Engineer: The surface this nanobody covers spans helices and neighbouring strands of a bacterial HTH arsR-type domain-containing protein.

The target sequence: MIMDLLAHKDYLRILKAVQRKPMRFGEIQKELGLNPAQVDRAMKYLRKGLWVVPRVVPSEKGRLLVEYEIGKRGAAFLRSFKIFSDDASQHQAELGADAVAELQSLLQ

The starting nanobody: QVQLVESGGGLAQAGGSLRLSCAASGRISDDYIFAWFRQPPGKEREFVAAGFWDGGNAYYADSVKGRFTISRDNAKNTVYLQMNSLKPEDTAVYYCAAFDEYGVLEWYNAAYWGQGTQVTVSS

In silico complex, binder last:
């Protein structure tokens, strides 16, 4: 459910990170400072919803690795979320300063 | 505990087809990667194909690309390897394997293995 995506900052942080580049599980842990349980829970949600999609790629050393890339649903959501957040910033009095600040922090 | 059971092996002529099945029993996570490996006579196990339970793209070794297709039937908890245009070089024991999503897809990282099924392709 999309509300679960919005309710969990780690899910959005992971989705944003994966949009910038395909990432492996360990890279997500390291770059975002998340423990394995946090990443596992998030990826179960993000994969099930097709927000991210796994793929097998060869490494530079010829080994086969699993990476996660942004799914079409994830990319579309992040575009819409950015637009919504930018619009909310322009109408701060109508949305409340705390809500706008939280939305902006999730986009960084 | 998970058990993998291969079936569908046998004797084929060059140019023929076989379909291997890998039935999984027990609790399997949706984020496991299913793979086929094979061991030709006198050689090490080698990667054949990998697929994802829930929507990822399949990946194939160069030697089988275009001839083999990995697929799944989630209702039957079963993974398939459709092998077309068989060659004598495809003669091997074929193994089904399952990997967690964290691993490198090398045979020594598999979480589960089947017992193998013999495929023999005569000229």
């Amino acid at each position: 459910m999309i509300m679960d995506l919005l309710a969990h900052k780690d899910y959005l942080r992971i989705l944003k990170a994966v949009q910038r580049k395909p990432m492996r599980f360990g890279e997500i842990q390291k770059e975002l400072g998340l423990n394995p349980a946090q990443v596992d829970r998030a990826m179960k949600y993000l994969r099930k919803g097709l927000w991210v999609v796994p793929r097998v790629v060869p490494s530079e050393k010829g080994r086969l690795l699993v990476e996660y890339e942004i799914g079409k649903r994830g990319a579309a959501f992040l575009r819409s979320f950015k637009i919504f957040s930018d619009d909310a910033s322009q109408h701060q009095a109508e949305l409340g300063a705390d809500a706008v600040a939280e939305l902006q922090s999730l986009l960084q | 505990q998970v058990q993998l059971v291969e079936s569908g092996g046998g004797l084929a002529q060059a140019g023929g087809s076989l379909r291997l099945s890998c039935a999984a029993s027990g609790r399997i996570s949706d984020d496991y990667i299913f793979a086929w490996f094979r061991q030709p006579p006198g050689k090490e196990r080698e990667f054949v194909a990998a697929g994802f339970w829930d929507g990822g793209n399949a990946y194939y070794a160069d030697s089988v690309k275009g001839r083999f297709t990995i697929s799944r039937d989630n209702a039957k908890n079963t993974v398939y390897l459709q092998m077309n245009s068989l060659k004598p070089e495809d003669t091997a024991v074929y193994y089904c394997a399952a990997f967690d999503e964290y691993g490198v897809l090398e045979w020594y990282n598999a979480a589960y293995w089947g017992q193998g099924t013999q495929v023999t392709v005569s000229s």

What meets what across that surface?

Analyst: Numbering runs sequentially along each chain, without an antibody scheme. The target's strands offer a nonpolar patch, including Pro54, Val56, Leu64 and Val66, covered by binder Ile33, Phe47, Phe52, Tyr59 and Leu105. Its helices present Phe25, Asp40 and Arg47 to binder Tyr102 and several acidic side chains. All structures and binding outcomes here are computed predictions, with no experiment behind them.

Engineer: Describe the binding consequence of G56Y, in CDR2.

Analyst: None, as predicted. Gly56 only grazes target Val53 and Pro54, and the tyrosine finds no lasting partner. Binder Asn57 gains a hydrogen bond to the target's Pro54 backbone, and binder Asp31 no longer sits close to target Asp40, but the starting sequence remains the best design so far.

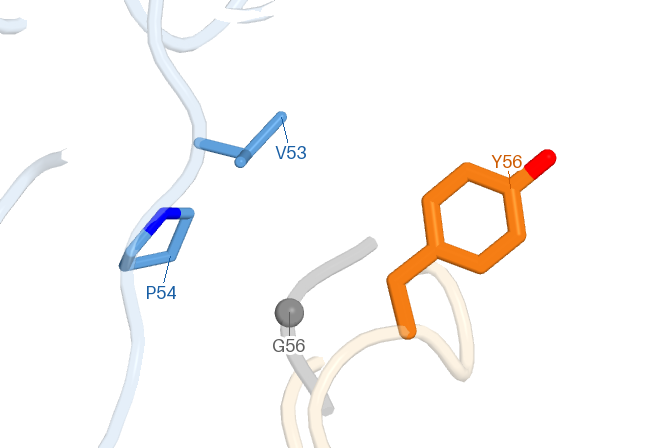
G56Y beside target Val53 and Pro54, with the old side chain gray, the new one orange and target residues blue. Throughout, dashed lines are the polar contacts of just the one model drawn; the description keeps to bonds found in a majority of the models.

Engineer: True or false: E101K, in CDR3, strengthens binding.

Analyst: False; predicted binding is essentially unchanged. Glu101 forms a salt bridge with target Arg47 and a hydrogen bond to target Tyr68, but lies near the like charge of target Asp40. Lysine exchanges all that for a salt bridge with Asp40, apparently an even trade. Glutamate stays.

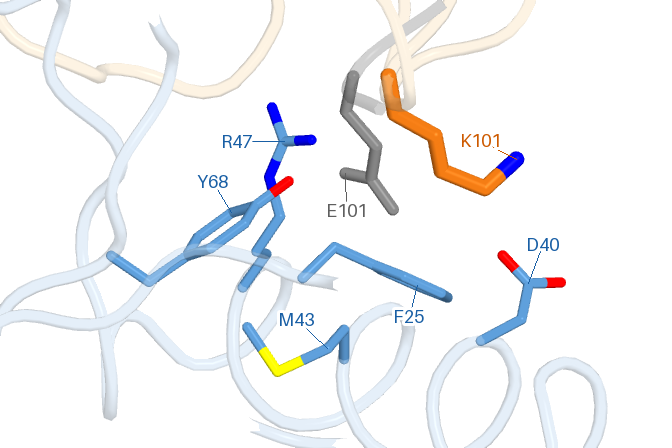
E101K with target Asp40, Arg47 and Tyr68.

Engineer: Say whether combining D30W in CDR1, Y59W in CDR2 and Y102F in CDR3 raises binding.

Analyst: It doesn't; it lowers predicted binding, and the mutant cannot be placed reliably on the target. Beforehand, Asp30 skims target Arg47, Tyr59 rests on target Val56 and Leu64, and Tyr102 lies against target Phe25 while hydrogen bonding to Asp40. Phenylalanine lacks the hydroxyl for that bond and the tryptophans add bulk, but no single mutation can be blamed. None is kept.

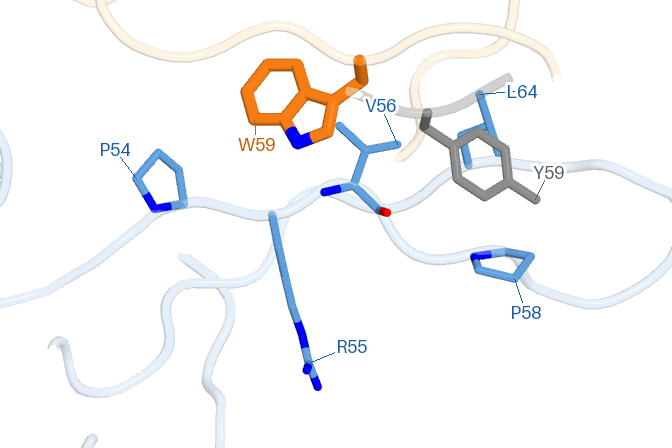
Y59W with target Val56, Pro58 and Leu64.

Engineer: Would you expect W107P, in CDR3, to loosen the binder's hold?

Analyst: No, it tightens the predicted hold, and this mutant becomes the best design so far. Neither residue has a steady contact with the target, and binder Val104 loses its packing against target Leu65, so the contacts don't explain the gain. Proline restricts the backbone and might favor a useful loop shape.

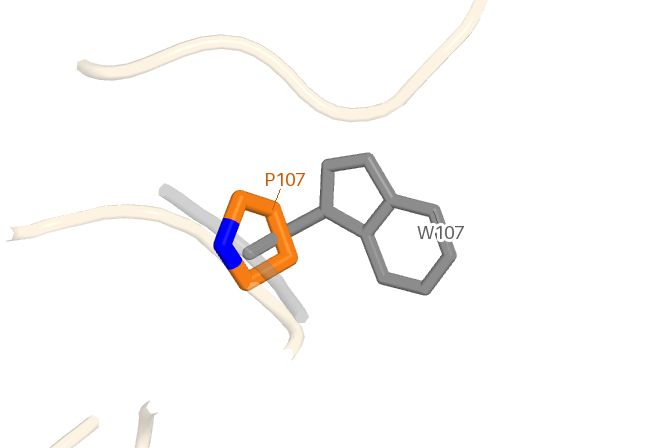
W107P, with no target residue near enough to draw.

Engineer: With Pro107 in place, sum up the binding consequence of F52W, in CDR2.

Analyst: A steep predicted decline. Phe52 nestles against target Pro54, Arg55, Val56 and Val66, whereas the tryptophan mutant has no dependable bound arrangement. The larger ring may fit poorly on this part of the strands. Phenylalanine stays.

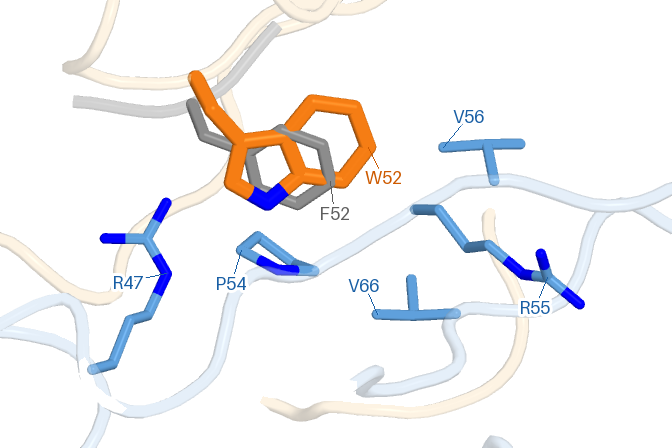
F52W among target Pro54, Arg55, Val56 and Val66.

Engineer: True or false: Y102L, in CDR3, strengthens binding.

Analyst: False; modelled binding gets weaker, and the mutation is dropped. Tyrosine and leucine both lie against target Phe25, and binder Val104 even regains target Leu65. The contacts leave the loss unexplained, though simply reaching Phe25 is evidently not enough.

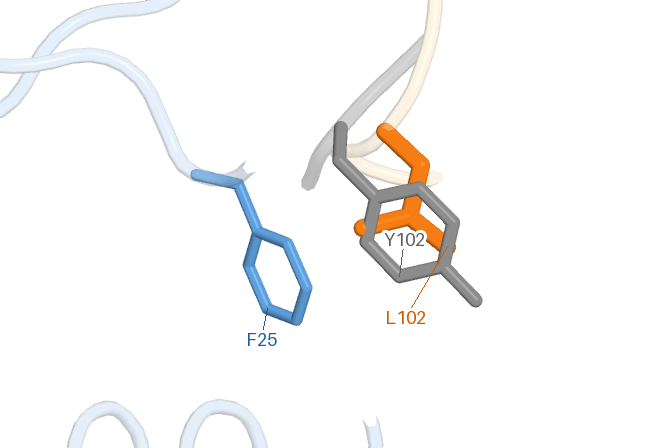
Y102L next to target Phe25.

Engineer: Say whether G55D in CDR2, together with Y102G and V104Y in CDR3, raises binding.

Analyst: It doesn't; predicted binding falls sharply, with no trustworthy placement of the binder. In the best design so far, Gly55 brushes target Leu50 and Val53, Tyr102 meets target Phe25, and Val104 lightly touches target Leu64 and Leu65. The mutant puts a charge near nonpolar residues, removes one ring and adds another elsewhere. Any of these could contribute, and all are discarded.

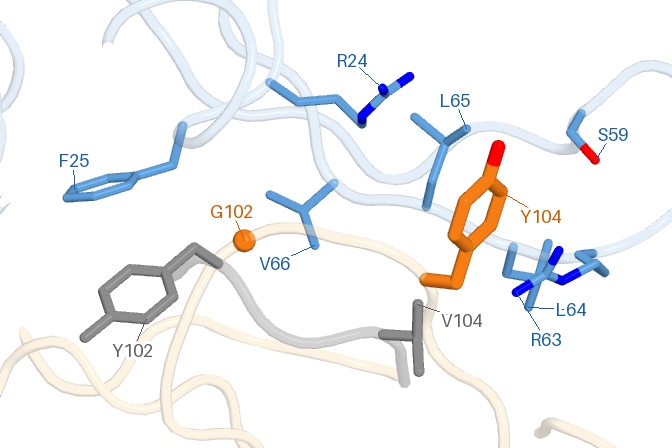
V104Y and Y102G with target Phe25, Arg63, Leu64 and Leu65.

Engineer: Would you expect F52L, in CDR2, to loosen the hold?

Analyst: Yes, the predicted hold loosens, so Phe52 remains. Its ring spans target Pro54, Arg55, Val56 and Val66, while the leucine mutant's position is too uncertain to assign contacts. Since a larger ring and a smaller branched chain both do worse, shape probably matters here as well as hydrophobicity.

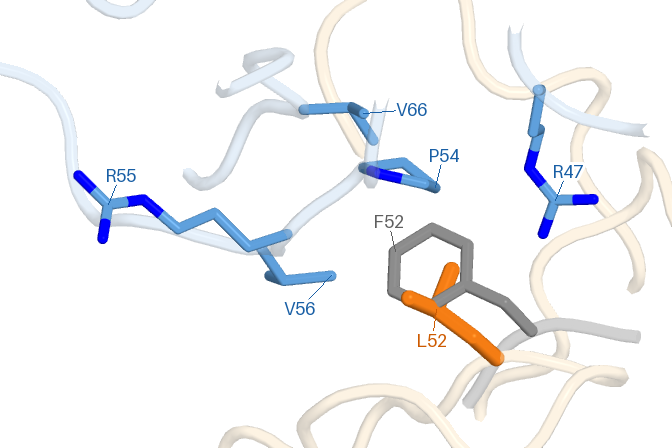
F52L among target Pro54, Arg55, Val56 and Val66.

Engineer: Give a verdict on the binding consequence of G55V in CDR2 with Y102R and V104P in CDR3.

Analyst: Improvement, in the prediction. Val55 settles against target Pro54, where glycine only brushes nearby residues. Arg102 keeps the contact with target Phe25 and adds a salt bridge to target Asp40, a pairing that suits its long chain and charged tip. Pro104 turns a glancing contact into packing against target Arg63 and Leu65, and binder Asn57 gains a hydrogen bond to the Pro54 backbone. The credit belongs to the set, and all three join Pro107 in the best design so far.

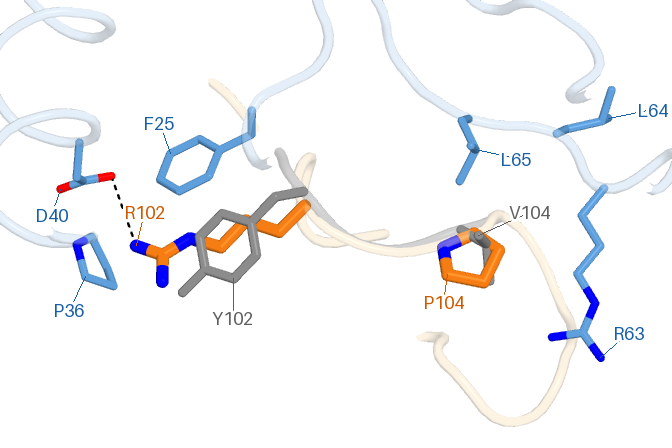
Y102R and V104P with target Phe25, Asp40, Arg63 and Leu65.

Engineer: True or false: on this new background, F52W strengthens binding.

Analyst: False; predicted binding gets weaker, and phenylalanine again stays. This time tryptophan can be placed, touching target Pro54, Arg55 and Val56 but missing Val66. Binder Leu105 picks up Val66, and binder Asp30 pairs with target Lys48. However, binder Asp31 loses a backbone hydrogen bond to target Arg47, while binder Tyr59 and Pro104 lose target Pro58 and Leu65 respectively. The bigger ring seems to shift the wider interface.

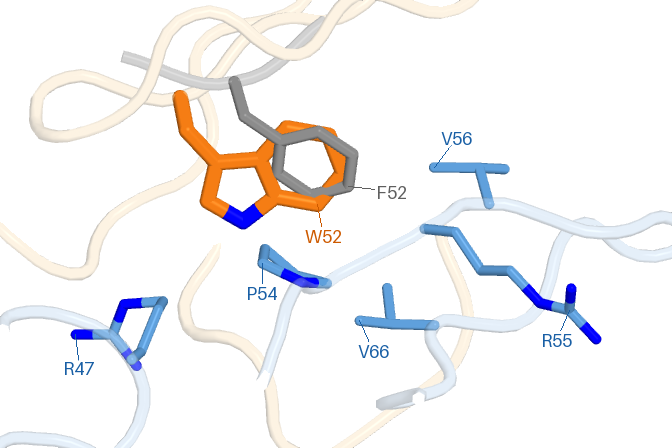
F52W with target Arg47, Pro54, Arg55, Val56 and Val66.

Engineer: Say whether Y32D, in CDR1, raises binding.

Analyst: It doesn't; computed binding is flat. Neither tyrosine nor aspartate engages the target consistently, which may be why such a different side chain is tolerated. Binder Glu106 loses its contact with target Arg63 at no evident cost. The mutation is not carried forward.

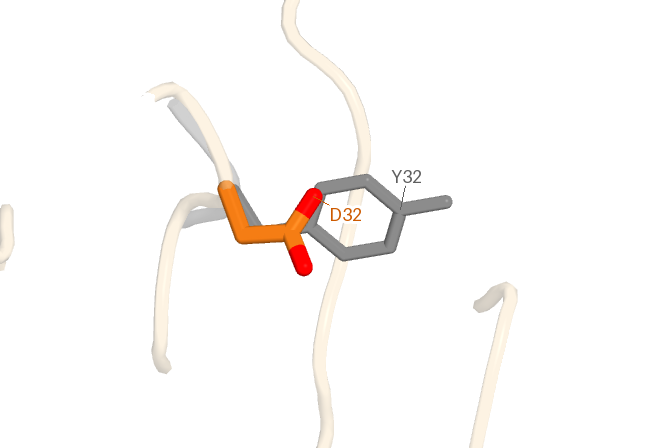
Y32D, with no target residue close enough to show.

Engineer: Would you expect D54Y, in CDR2, to loosen the hold?

Analyst: No, the modelled hold is about the same. Asp54's salt bridge with target Arg47 gives way to a ring lying against Arg47 and target Pro54. Binder Asp31 swaps its backbone hydrogen bond to Arg47 for a salt bridge, and binder Glu106 leaves target Arg63. The original charge pair looks replaceable, but Asp54 stays.

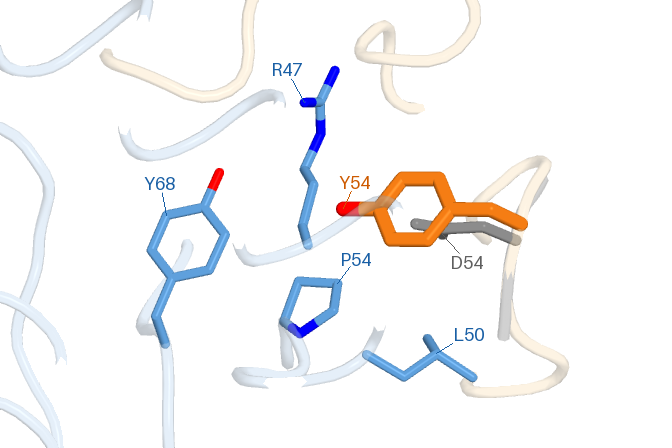
D54Y beside target Arg47 and Pro54.

Engineer: Briefly describe the binding consequence of F52L in CDR2 plus E101K and L105I in CDR3.

Analyst: A large predicted decline, with no credible bound structure, so the set is dropped. It disturbs Phe52 on the strand patch, Glu101 beside target Arg47 and Tyr68, and Leu105 against target Val56 and Leu64. F52L is a suspect because it hurts alone on an earlier background, but this mutant cannot separate the three.

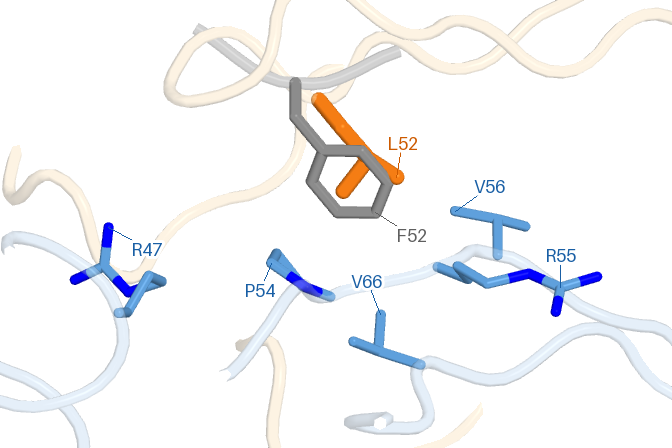
F52L with target Pro54, Arg55, Val56 and Val66.

Engineer: True or false: Y108E, in CDR3, strengthens binding.

Analyst: False; expected binding hardly moves, and Tyr108 is retained. Tyrosine just reaches target Arg63, and glutamate forms no lasting contact despite the opposite charge. Binder Phe52 loses target Val66 and binder Pro104 loses target Leu65, which suggests those particular contacts are dispensable.

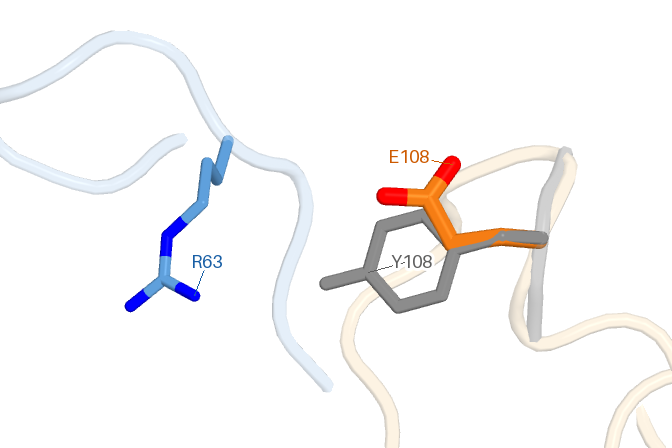
Y108E near target Arg63.

Engineer: Say whether E101R, in CDR3, raises binding.

Analyst: It doesn't; predicted binding is level, so it isn't adopted. Arginine gives up the salt bridge to target Arg47 for one with Asp40, lies along target Phe25 and Lys44, and makes a backbone hydrogen bond to target Tyr68. It also brings positive charge near Lys44, perhaps trading one repulsion for another. Binder Asp31 now leans on Arg47 and clears Asp40, while the same Val66 and Leu65 contacts drop away.

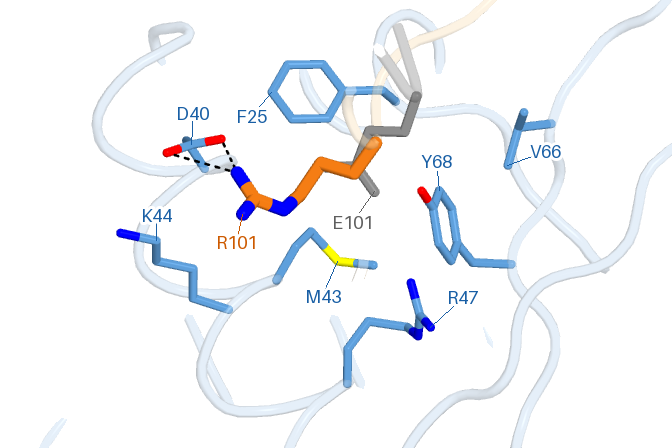
E101R with target Phe25, Asp40, Lys44, Arg47 and Tyr68.

Engineer: Would you expect Y59I, in CDR2, to loosen the hold?

Analyst: Yes, the predicted hold loosens greatly. Tyr59 covers target Val56, Pro58 and Leu64, and with isoleucine the binder has no reliable placement. A short, branched side chain probably cannot span that nonpolar stretch as the tyrosine ring does. Tyrosine stays.

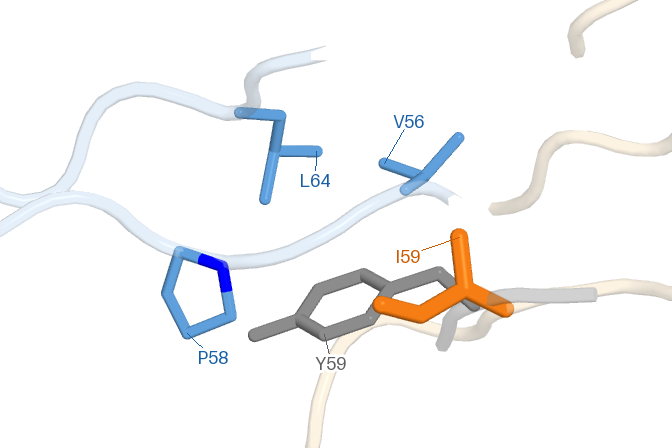
Y59I with target Val56, Pro58 and Leu64.

Engineer: What is the binding consequence of D30E, D54G and R102M, one in each CDR?

Analyst: None, by prediction. Glu30 makes a backbone hydrogen bond to target Arg47, which Asp30 only skims. Gly54 loses the salt bridge to Arg47, and Met102 keeps target Phe25 but loses the bridge to Asp40. Binder Val55 and Asn57 move from target Pro54 to Leu50 and Arg55 respectively, and binder Asp31 meets target Lys44. Gains may offset losses, or those bridges may matter little. The best design so far stands.

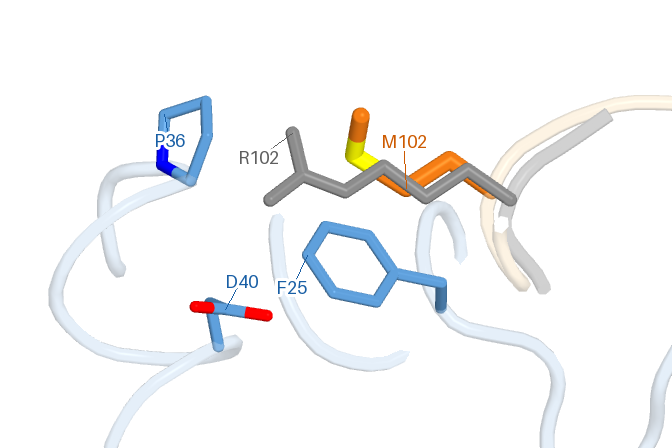
R102M with target Phe25, Pro36 and Asp40.

Engineer: True or false: E101D, in CDR3, strengthens binding.

Analyst: True, predicted binding improves, making this the best design so far. The shorter aspartate keeps the hydrogen bond to target Tyr68 and also nestles against it, shedding both the repulsion from target Asp40 and the salt bridge to Arg47. Binder Asp31 gains packing against Arg47, while binder Phe52 and Pro104 lose target Val66 and Leu65. Lysine and arginine also remove the Asp40 repulsion without a net gain, so the closer fit to Tyr68 is a plausible explanation.

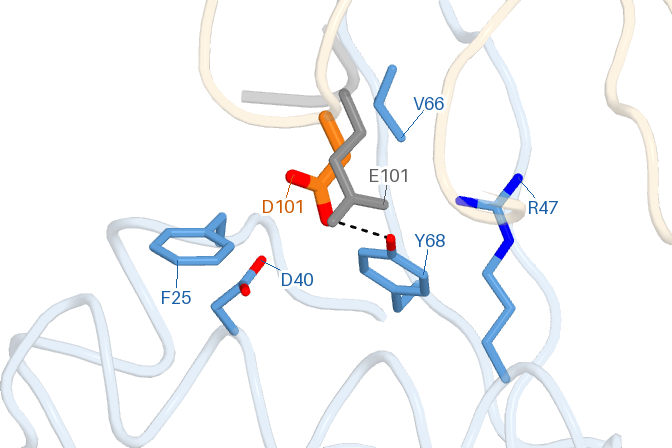
E101D with target Asp40, Arg47 and Tyr68.

Engineer: Say whether L105I alone, in CDR3, raises binding.

Analyst: It doesn't; modelled binding is flat, and leucine stays. Isoleucine no longer presses against target Leu64, but keeps the contact with target Val56 and the backbone-to-backbone hydrogen bond with Leu64. Those retained interactions may be sufficient.

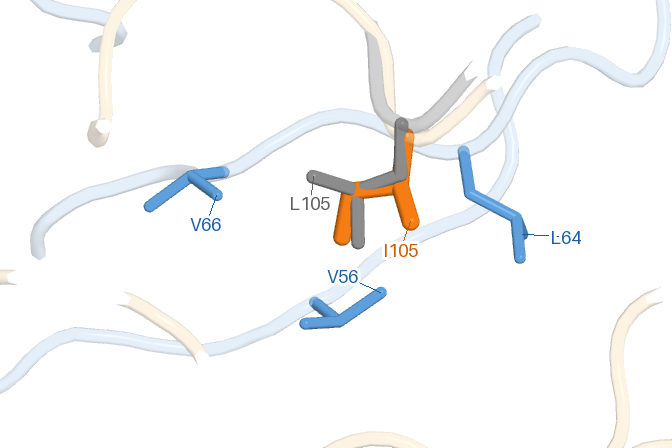
L105I with target Val56, Leu64 and Val66.

Engineer: Which design comes out best overall?

Analyst: The one carrying G55V, E101D, Y102R, V104P and W107P. It is predicted to bind far better than the start, with moderate confidence in its modelled interface.

Its sequence: QVQLVESGGGLAQAGGSLRLSCAASGRISDDYIFAWFRQPPGKEREFVAAGFWDVGNAYYADSVKGRFTISRDNAKNTVYLQMNSLKPEDTAVYYCAAFDDRGPLEPYNAAYWGQGTQVTVSS

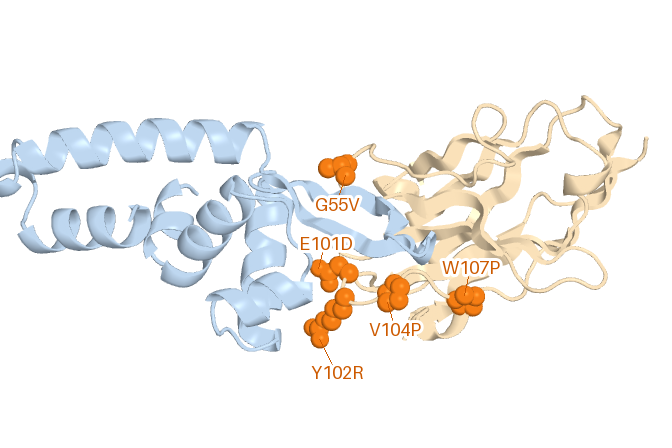
The final complex, with the target pale blue, the binder pale orange and side chains that differ from the start as orange spheres.

Engineer: What does this target want from a binder?

Analyst: On the strands, the predictions favor phenylalanine at binder position 52, over target Pro54 to Val56, and tyrosine at 59, across target Val56, Pro58 and Leu64. Position 105 takes leucine or isoleucine, with its backbone bonded to target Leu64.

Toward the helices, they favor a short aspartate at 101 against target Tyr68. Arginine at 102, reaching target Phe25 and Asp40, is favored as a set with valine at 55 and proline at 104. Proline at 107 helps without steady target contact.

They argue against tryptophan or leucine at 52, isoleucine at 59 and leucine at 102. They show no benefit from reversing the charge at 101 or adding acids at 32 and 108. Salt bridges can often be traded with little predicted effect, so preserve the aromatic fit on the strands first.